# A nanobody against a PadR-like regulator

The starting design is a nanobody that rests its three binding loops, CDR1, CDR2 and CDR3, and part of its framework against a mostly helical surface of a bacterial transcriptional regulator of the PadR-like family. No binding was measured: every structure and effect described here comes from prediction.

Target sequence: MRGRRGRGCGGQFLFSGEMLIPSILIILKKKSIHGYSLIEDLESIGIDTSLLHPSIVYRTLRMMEMHGLVASDWNTEGTGPARRIYTITDTGKGFLREWCLKAKRDIEMMEKLIKEAEGGE

Starting nanobody: QVQLQESGGGLVEAGGSLRLSCLGSGLGSFLLLVGWFRQAPGKEREFVASIFWFGGSQNYADSVKGRFTISRDNAKNTVYLQMSSLKPEDTAVYYCAGLNFFGFEVWGQGTQVTVSS

Structure prediction before any mutation:
Amino acid sequence: MRGRRGRGCGGQFLFSGEMLIPSILIILKKKSIHGYSLIEDLESIGIDTSLLHPSIVYRTLRMMEMHGLVASDWNTEGTGPARRIYTITDTGKGFLREWCLKAKRDIEMMEKLIKEAEGGE
Amino acid sequence: QVQLQESGGGLVEAGGSLRLSCLGSGLGSFLLLVGWFRQAPGKEREFVASIFWFGGSQNYADSVKGRFTISRDNAKNTVYLQMSSLKPEDTAVYYCAGLNFFGFEVWGQGTQVTVSS
Repeated sequence: MRGRRGRGCGGQFLFSGEMLIPSILIILKKKSIHGYSLIEDLESIGIDTSLLHPSIVYRTLRMMEMHGLVASDWNTEGTGPARRIYTITDTGKGFLREWCLKAKRDIEMMEKLIKEAEGGE
Repeated sequence: QVQLQESGGGLVEAGGSLRLSCLGSGLGSFLLLVGWFRQAPGKEREFVASIFWFGGSQNYADSVKGRFTISRDNAKNTVYLQMSSLKPEDTAVYYCAGLNFFGFEVWGQGTQVTVSS
């Protein structure tokens, strides 16, 4: 029957929770300190959020706060219920730098292994 | 299946010193950020100190700055917390914990530190 063409095959990493921490940190570093549309922002960087329950995102933010990667404050502005606003900390920026260093080393190793597997002369 | 194992806790007099160790294995061997947390009776668990595995940068809670030092030994896959000038309010269960490259959290079982006045 009719299916989705090509786009579902080519464009995204499929993450079942992996890389959620660095993805959140990337958004908080770029977006500014007052964003709380985090799920929409995750979609904008290519995370498939259809498999993410909001409860997982909030639990991850709370765990990140416990490790000092982010800080939160209550937004009491306006008349609605108070909402948490998350901001990246210096420790969070440090984590992202460490993550990038490890990722680059892994990419270099993978490139070497691929070359060897292809029978590199 | 223990992935982080704390040791070095015990009873010590106020003003004394202890060194805690945290040995990583399995998933606890791939941490990017490793740290210590503590929980005193009736209180919430709180951050004490952390260290980045590759860069070595250290982070401390204000309550322990100048008294505690975190360090790592990459060859032994071990993180240390040197505690000096101990106070009765430092009495707690101390937990080693960390975050790996994939964002998984790993916790130890905890070690008791008791500081007598």

Residues are numbered sequentially along each chain, without an antibody numbering scheme. Swaps always refer to the binder.

At the start, binder Leu32 and Leu33 in CDR1 lie against target Phe95. In CDR2, Phe52 covers target Thr91, Gly94, Phe95 and Glu98, while the backbone of Phe54 and Gly55 hydrogen-bonds to that glutamate. In CDR3, Leu99 sits among target Ile21, Met63, His67, Leu69 and Phe95, and Phe101 reaches target Met19, Trp99, Lys102 and Ala103. Framework residues Phe37 and Trp107 lean on target Met66. This design is the current lead as the rounds begin.

## The loops facing target Glu98 and Lys102

Round 1. What happens with L32I in CDR1 plus G98K, F101P and F102W in CDR3?

Result: Predicted affinity is lower, and the starting design stays. The variant has no reliable placement on the target, so its contacts are unknown. Proline would remove both the ring and the backbone NH of binder Phe101, which packed against and hydrogen-bonded to target Trp99, but any of the swaps could be responsible.

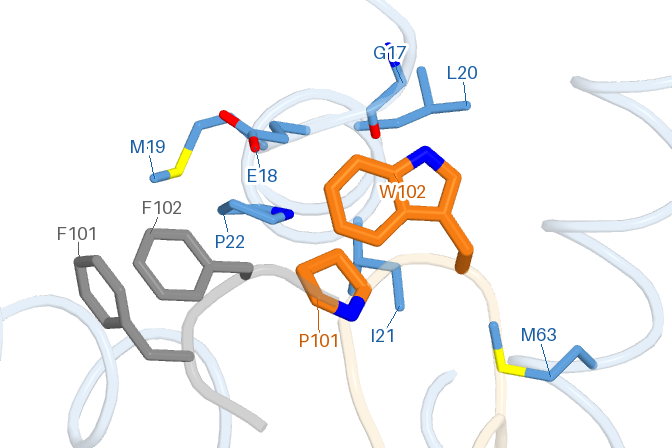
F101P and F102W, overlaid on the earlier pose near target Met19, Ile21 and Met63, with old side chains gray, new ones orange and target residues blue. These views use one predicted model apiece and draw its polar contacts as dashes; the text follows the consensus of the predictions, so the two can differ.

Round 2. What does F54R in CDR2 do alone?

Result: Predicted affinity is higher, and this becomes the current lead. Binder Phe54 lay against target Glu98, Lys102 and Arg105. Arg54 still packs on Glu98 and adds a salt bridge to it, while the backbone hydrogen bonds from binder positions 54 and 55 disappear. Pairing with the acid seems to be worth more here than laying a ring across charged side chains.

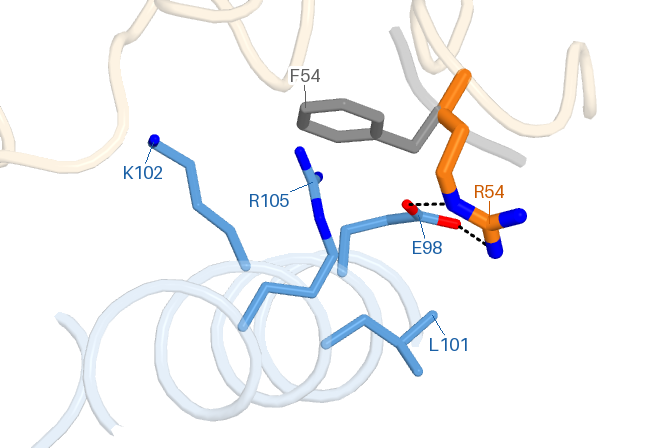
F54R beside target Glu98, Leu101, Lys102 and Arg105.

Round 3. How do L32D in CDR1 and F101V in CDR3 fare together?

Result: The pair gives higher predicted affinity, and both swaps are kept. Binder Asp32 trades leucine's contact with target Phe95 and Trp99 for a salt bridge to Lys102, despite sitting near the like-charged Glu98. Binder Val101 loses the backbone hydrogen bond to target Trp99 but nestles among Phe95, Glu98, Trp99 and Lys102, perhaps covering what the leucine vacated. Binder Phe102 gains contact with target Trp99 and Lys102, while binder Phe104 and Glu105 leave target Glu18 and Met63, respectively. The credit cannot be divided between the swaps.

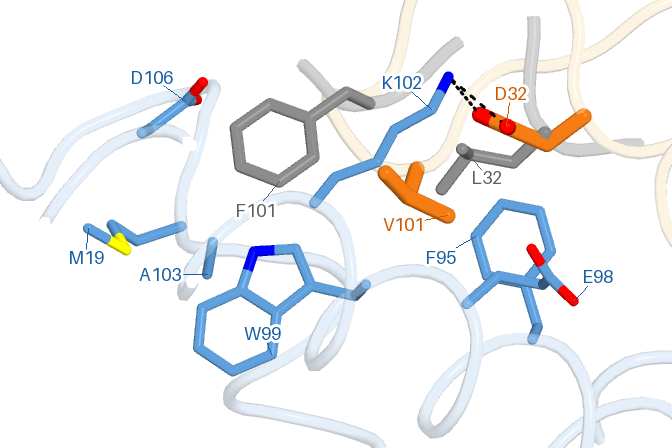
F101V and L32D with target Phe95, Glu98, Trp99 and Lys102.

Round 4. What about D32L, F52R, R54W and V101I, spread over all three loops?

Result: Predicted affinity is far lower, so the current lead holds. No dependable pose emerges. The swaps remove the side chains that form salt bridges with target Lys102 and Glu98, and put a charge where binder Phe52 covered target Phe95. Either change could plausibly hurt.

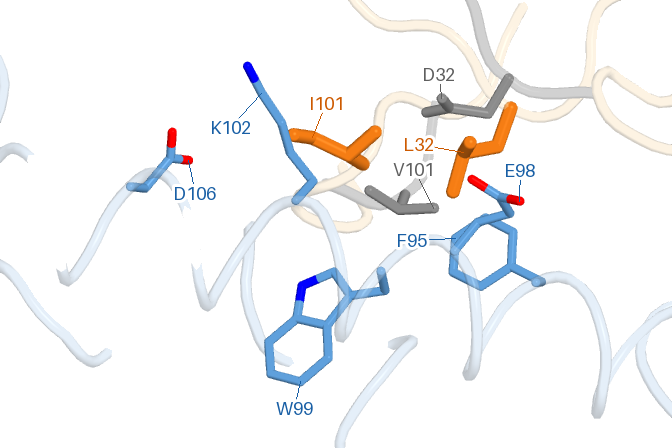
V101I and D32L near target Phe95, Glu98, Trp99 and Lys102.

Round 5. What follows from F30E, D32P and L33F in CDR1, with V101K in CDR3?

Result: This set is dropped, with much lower predicted affinity. How it would sit is uncertain. Proline cannot replace the salt bridge made by binder Asp32, and a lysine at binder position 101 would bring positive charge toward target Lys102 and the nearby aromatic rings. These are possible causes only.

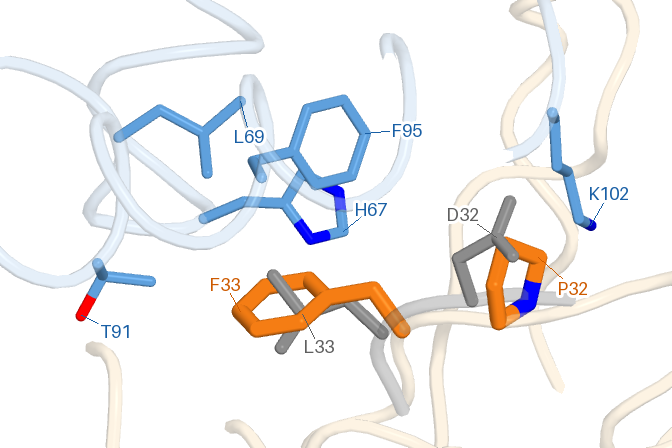
L33F and D32P, overlaid on the earlier pose near target His67, Phe95 and Lys102.

## CDR1 and CDR3

Round 6. What is the effect of G28S and L31F in CDR1?

Result: Predicted affinity is about the same, and neither swap is kept. Neither position has lasting contact with the target before or after, which probably explains why the added bulk matters so little.

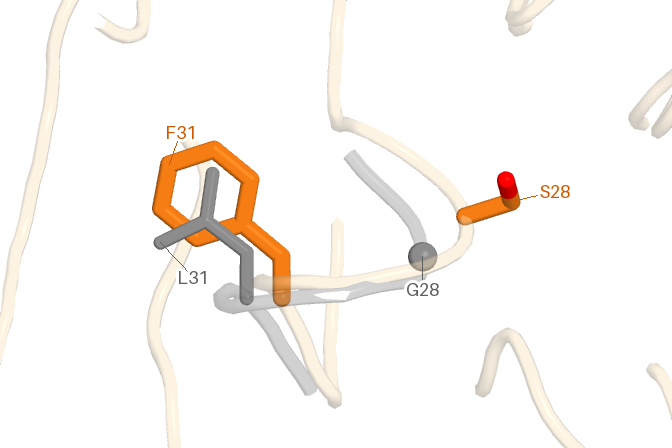
G28S and L31F, with no target residue close enough to draw.

Round 7. And S29R, in the same loop?

Result: There is little change in predicted affinity, and the current lead stays. Like the serine before it, binder Arg29 finds no steady partner on the target, so its charge has nothing to pair with.

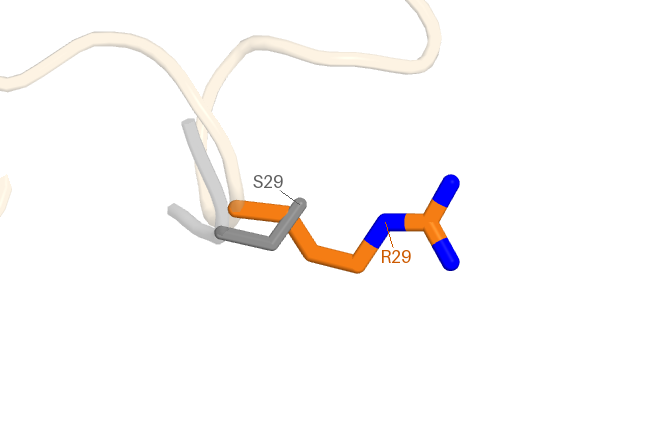
S29R, with no target residue within drawing range.

Round 8. How does G103L in CDR3 turn out?

Result: Predicted affinity is far lower, and the glycine is retained. Binder Gly103 only grazed target Ile21, whereas leucine packs against Gly17 and Ile21. Added contact does not explain the loss. The loop may need glycine's backbone freedom, or the site may have too little room for leucine.

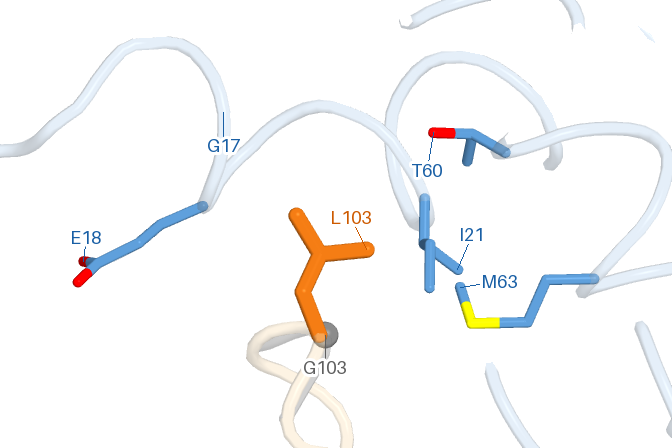
G103L next to target Gly17, Glu18 and Ile21.

## CDR2 and its neighbouring loops

Round 9. What comes of L33F, R54S, N59D and F102Y, across the three loops?

Result: The combination has lower predicted affinity and is set aside. Binder Phe33 extends leucine's contact with target Thr91 and Phe95 to His67 and Leu69, and binder Asp59 keeps a hydrogen bond to Thr91. Binder Tyr102 leaves target Trp99, packs on Glu18 and Lys102, and hydrogen-bonds to Asp106. Binder Ser54, however, offers target Glu98 a hydrogen bond in place of the salt bridge. Round 2 makes that a likely cost, though it is not isolated here.

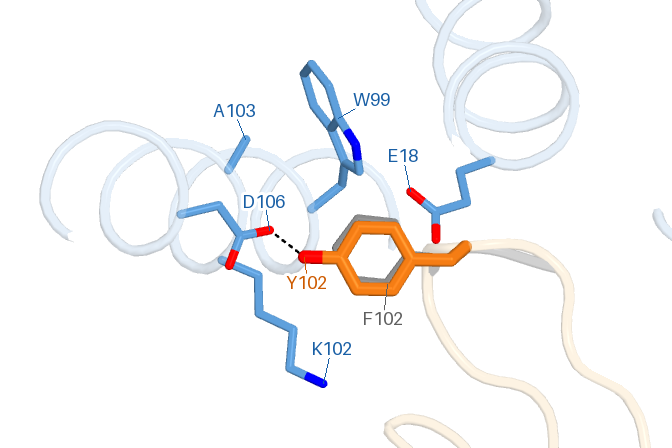
F102Y among target Glu18, Trp99, Lys102 and Asp106.

Round 10. What happens when D32N and F52V join the CDR3 swaps A97I and L99Y?

Result: Predicted affinity ends up far lower, leaving the current lead in place. The variant cannot be positioned with confidence. It neutralizes binder Asp32, shrinks Phe52 and enlarges Ala97. It also puts a larger, more polar side chain where binder Leu99 fitted against target Met63, His67 and Phe95. Any of these could disturb the fit.

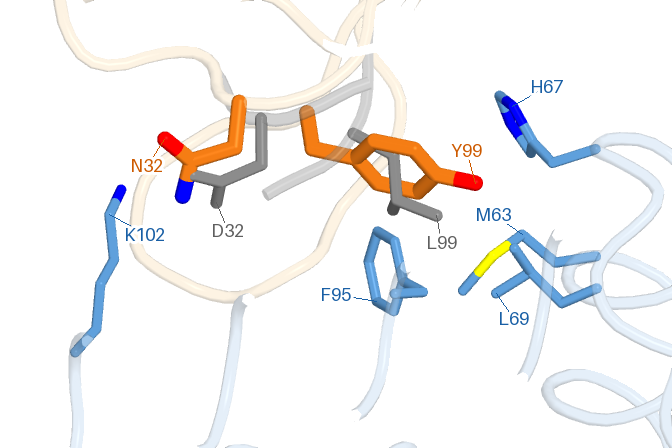
L99Y and D32N, overlaid on the earlier pose near target Met63, His67, Phe95 and Lys102.

Round 11. How does the design respond to S29R in CDR1, W53M and S57D in CDR2, and F102Y in CDR3?

Result: Predicted affinity is higher, and all four swaps enter the current lead. Binder positions 29, 53 and 57 make no steady target contact in either form. Binder Tyr102 exchanges phenylalanine's packing on target Trp99 and Lys102 for a hydrogen bond to Asp106, a natural partner for its hydroxyl. Binder Leu99 also regains target Ile21. The tyrosine is a plausible contributor, but it was not tested alone, and the same bond appeared in round 9 without an overall gain.

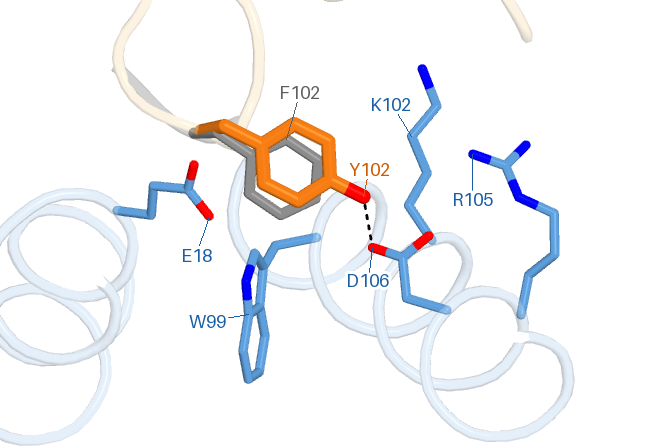
F102Y with target Trp99, Lys102, Arg105 and Asp106.

## Around target Phe95

Round 12. What does N100S in CDR3 do?

Result: Predicted affinity stays roughly level, and the swap is not adopted. Asparagine and serine both merely brush target Phe95, so exchanging these small polar residues changes little at the interface.

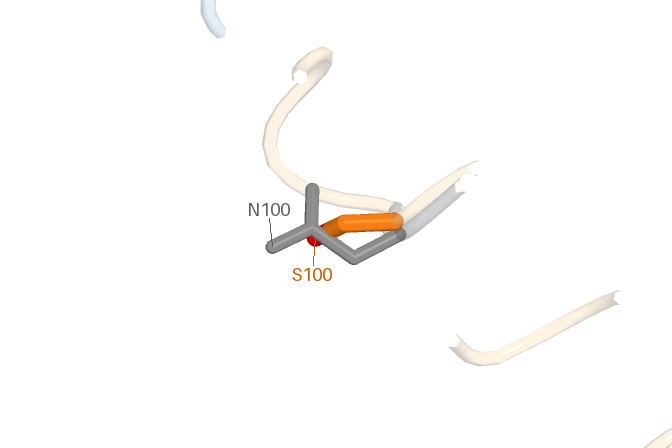
N100S, with no target residue near enough to show.

Round 13. What about L33N in CDR1, with A97S, G98F and V101D in CDR3?

Result: The variant is discarded for far lower predicted affinity. Binder Asn33 keeps target Phe95 but loses Thr91, Ser97 gains a hydrogen bond to target His67, and Phe98 only skims that histidine, as glycine did. Binder Asp101 forms a salt bridge with target Lys102 while Asp32 loses its own. Binder Leu31 moves onto target Phe95, Glu98 and Trp99, and Arg54 stops packing on Glu98. Polar groups replacing leucine and valine against the target's aromatic rings may drive both this rearrangement and the loss.

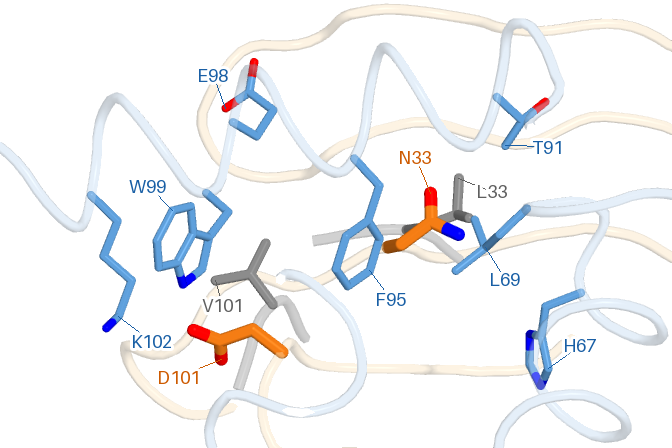
V101D and L33N near target Thr91, Phe95, Trp99 and Lys102.

Round 14. How do L33R in CDR1 and R54H in CDR2 compare with the current lead?

Result: Their predicted affinity is much lower, and neither is kept. Binder Arg33 still lies on target Thr91 and Phe95, but brings a charge to a largely nonpolar spot. Binder His54 gives up arginine's salt bridge to target Glu98 and its packing on Glu98 and Leu101, and hardly reaches Lys102. Binder Phe52 also lifts off target Thr91, Gly94 and Phe95, suggesting that the pair unsettles CDR2.

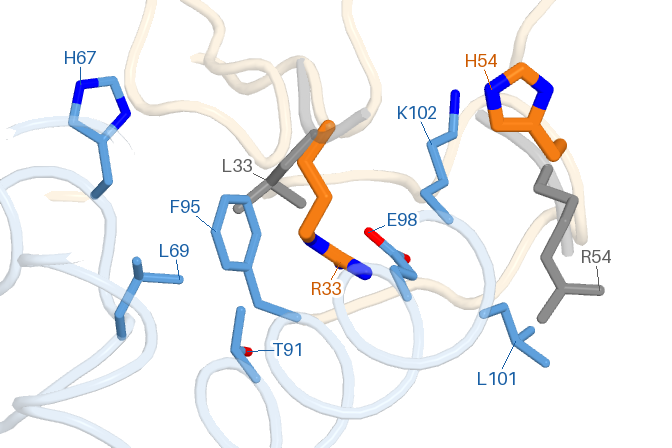
L33R and R54H with target Thr91, Phe95, Glu98 and Leu101.

Round 15. What is the outcome of D32T, F52Y, N59D and Y102D, spanning all three loops?

Result: Predicted affinity is lower, so the current lead stands. Binder Tyr52 preserves phenylalanine's packing and adds hydrogen bonding to the target backbone at Thr91 and Phe95, while binder Asp59 still bonds to Thr91. Binder Thr32 packs on target Phe95 and Glu98 but cannot form the salt bridge to Lys102. Binder Asp102 takes that over, at the expense of the bond to target Asp106, and binder Leu99 slips off target Ile21. As in round 13, pairing the lysine from another position does not seem to offset the other changes.

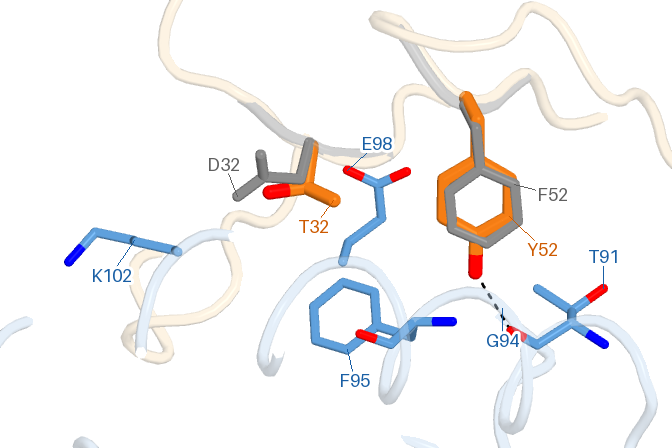
F52Y and D32T beside target Thr91, Gly94, Phe95, Glu98 and Lys102.

Round 16. What do G28S in CDR1 and N100S in CDR3 do as a pair?

Result: Predicted affinity is essentially unchanged, and the current lead remains. Binder position 28 still has no steady contact and position 100 stays at the fringe of target Phe95, consistent with rounds 6 and 12.

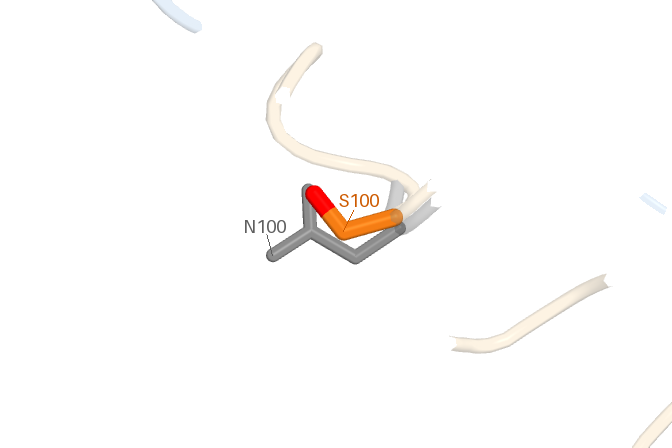
N100S, shown without target residues because none lies close enough.

## The whole interface

The best design is the one from round 11, carrying S29R, L32D, W53M, F54R, S57D, F101V and F102Y. Its predicted affinity is far higher than that of the start, and its interface is modelled with confidence.

Final nanobody: QVQLQESGGGLVEAGGSLRLSCLGSGLGRFLDLVGWFRQAPGKEREFVASIFMRGGDQNYADSVKGRFTISRDNAKNTVYLQMSSLKPEDTAVYYCAGLNVYGFEVWGQGTQVTVSS

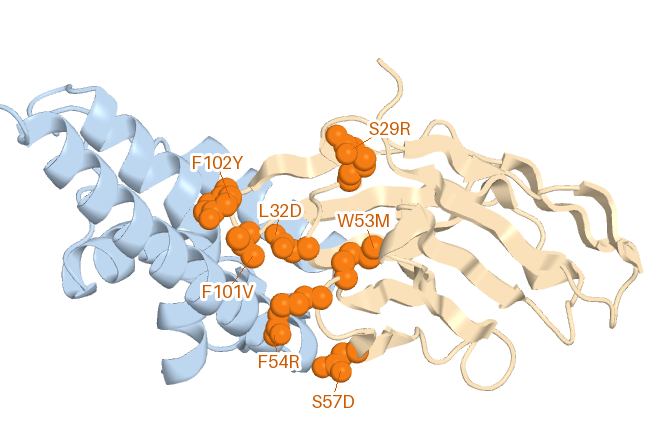
The final complex, with the target pale blue, the binder pale orange and side chains that differ from the start as orange spheres.

The predictions favor a nonpolar centre on target Phe95, covered by binder Leu33, Phe52, Leu99 and Val101. Binder Leu99 also reaches target Ile21, Met63 and His67, and framework Phe37 and Trp107 rest on target Met66.

Around that centre, they favor matched charges and hydrogen bonds. The clearest case is binder Arg54 against target Glu98, the only gain traced to a single swap. Binder Asp32 against target Lys102 and binder Tyr102 against target Asp106 are supported only in combination with other swaps. Binder Asn59 and Glu105 hydrogen-bond to target Thr91 and His67, respectively.

The predictions argue against replacing binder Gly103 with something as bulky as leucine. With less certainty, since these swaps came in groups, they also argue against losing Arg54 or Asp32, placing polar or charged side chains at binder positions 33 and 101, and giving up the ring at 52. The swaps tried at binder positions 28, 29, 31 and 100, which have little or no steady contact with the target, offer no clear predicted benefit of their own.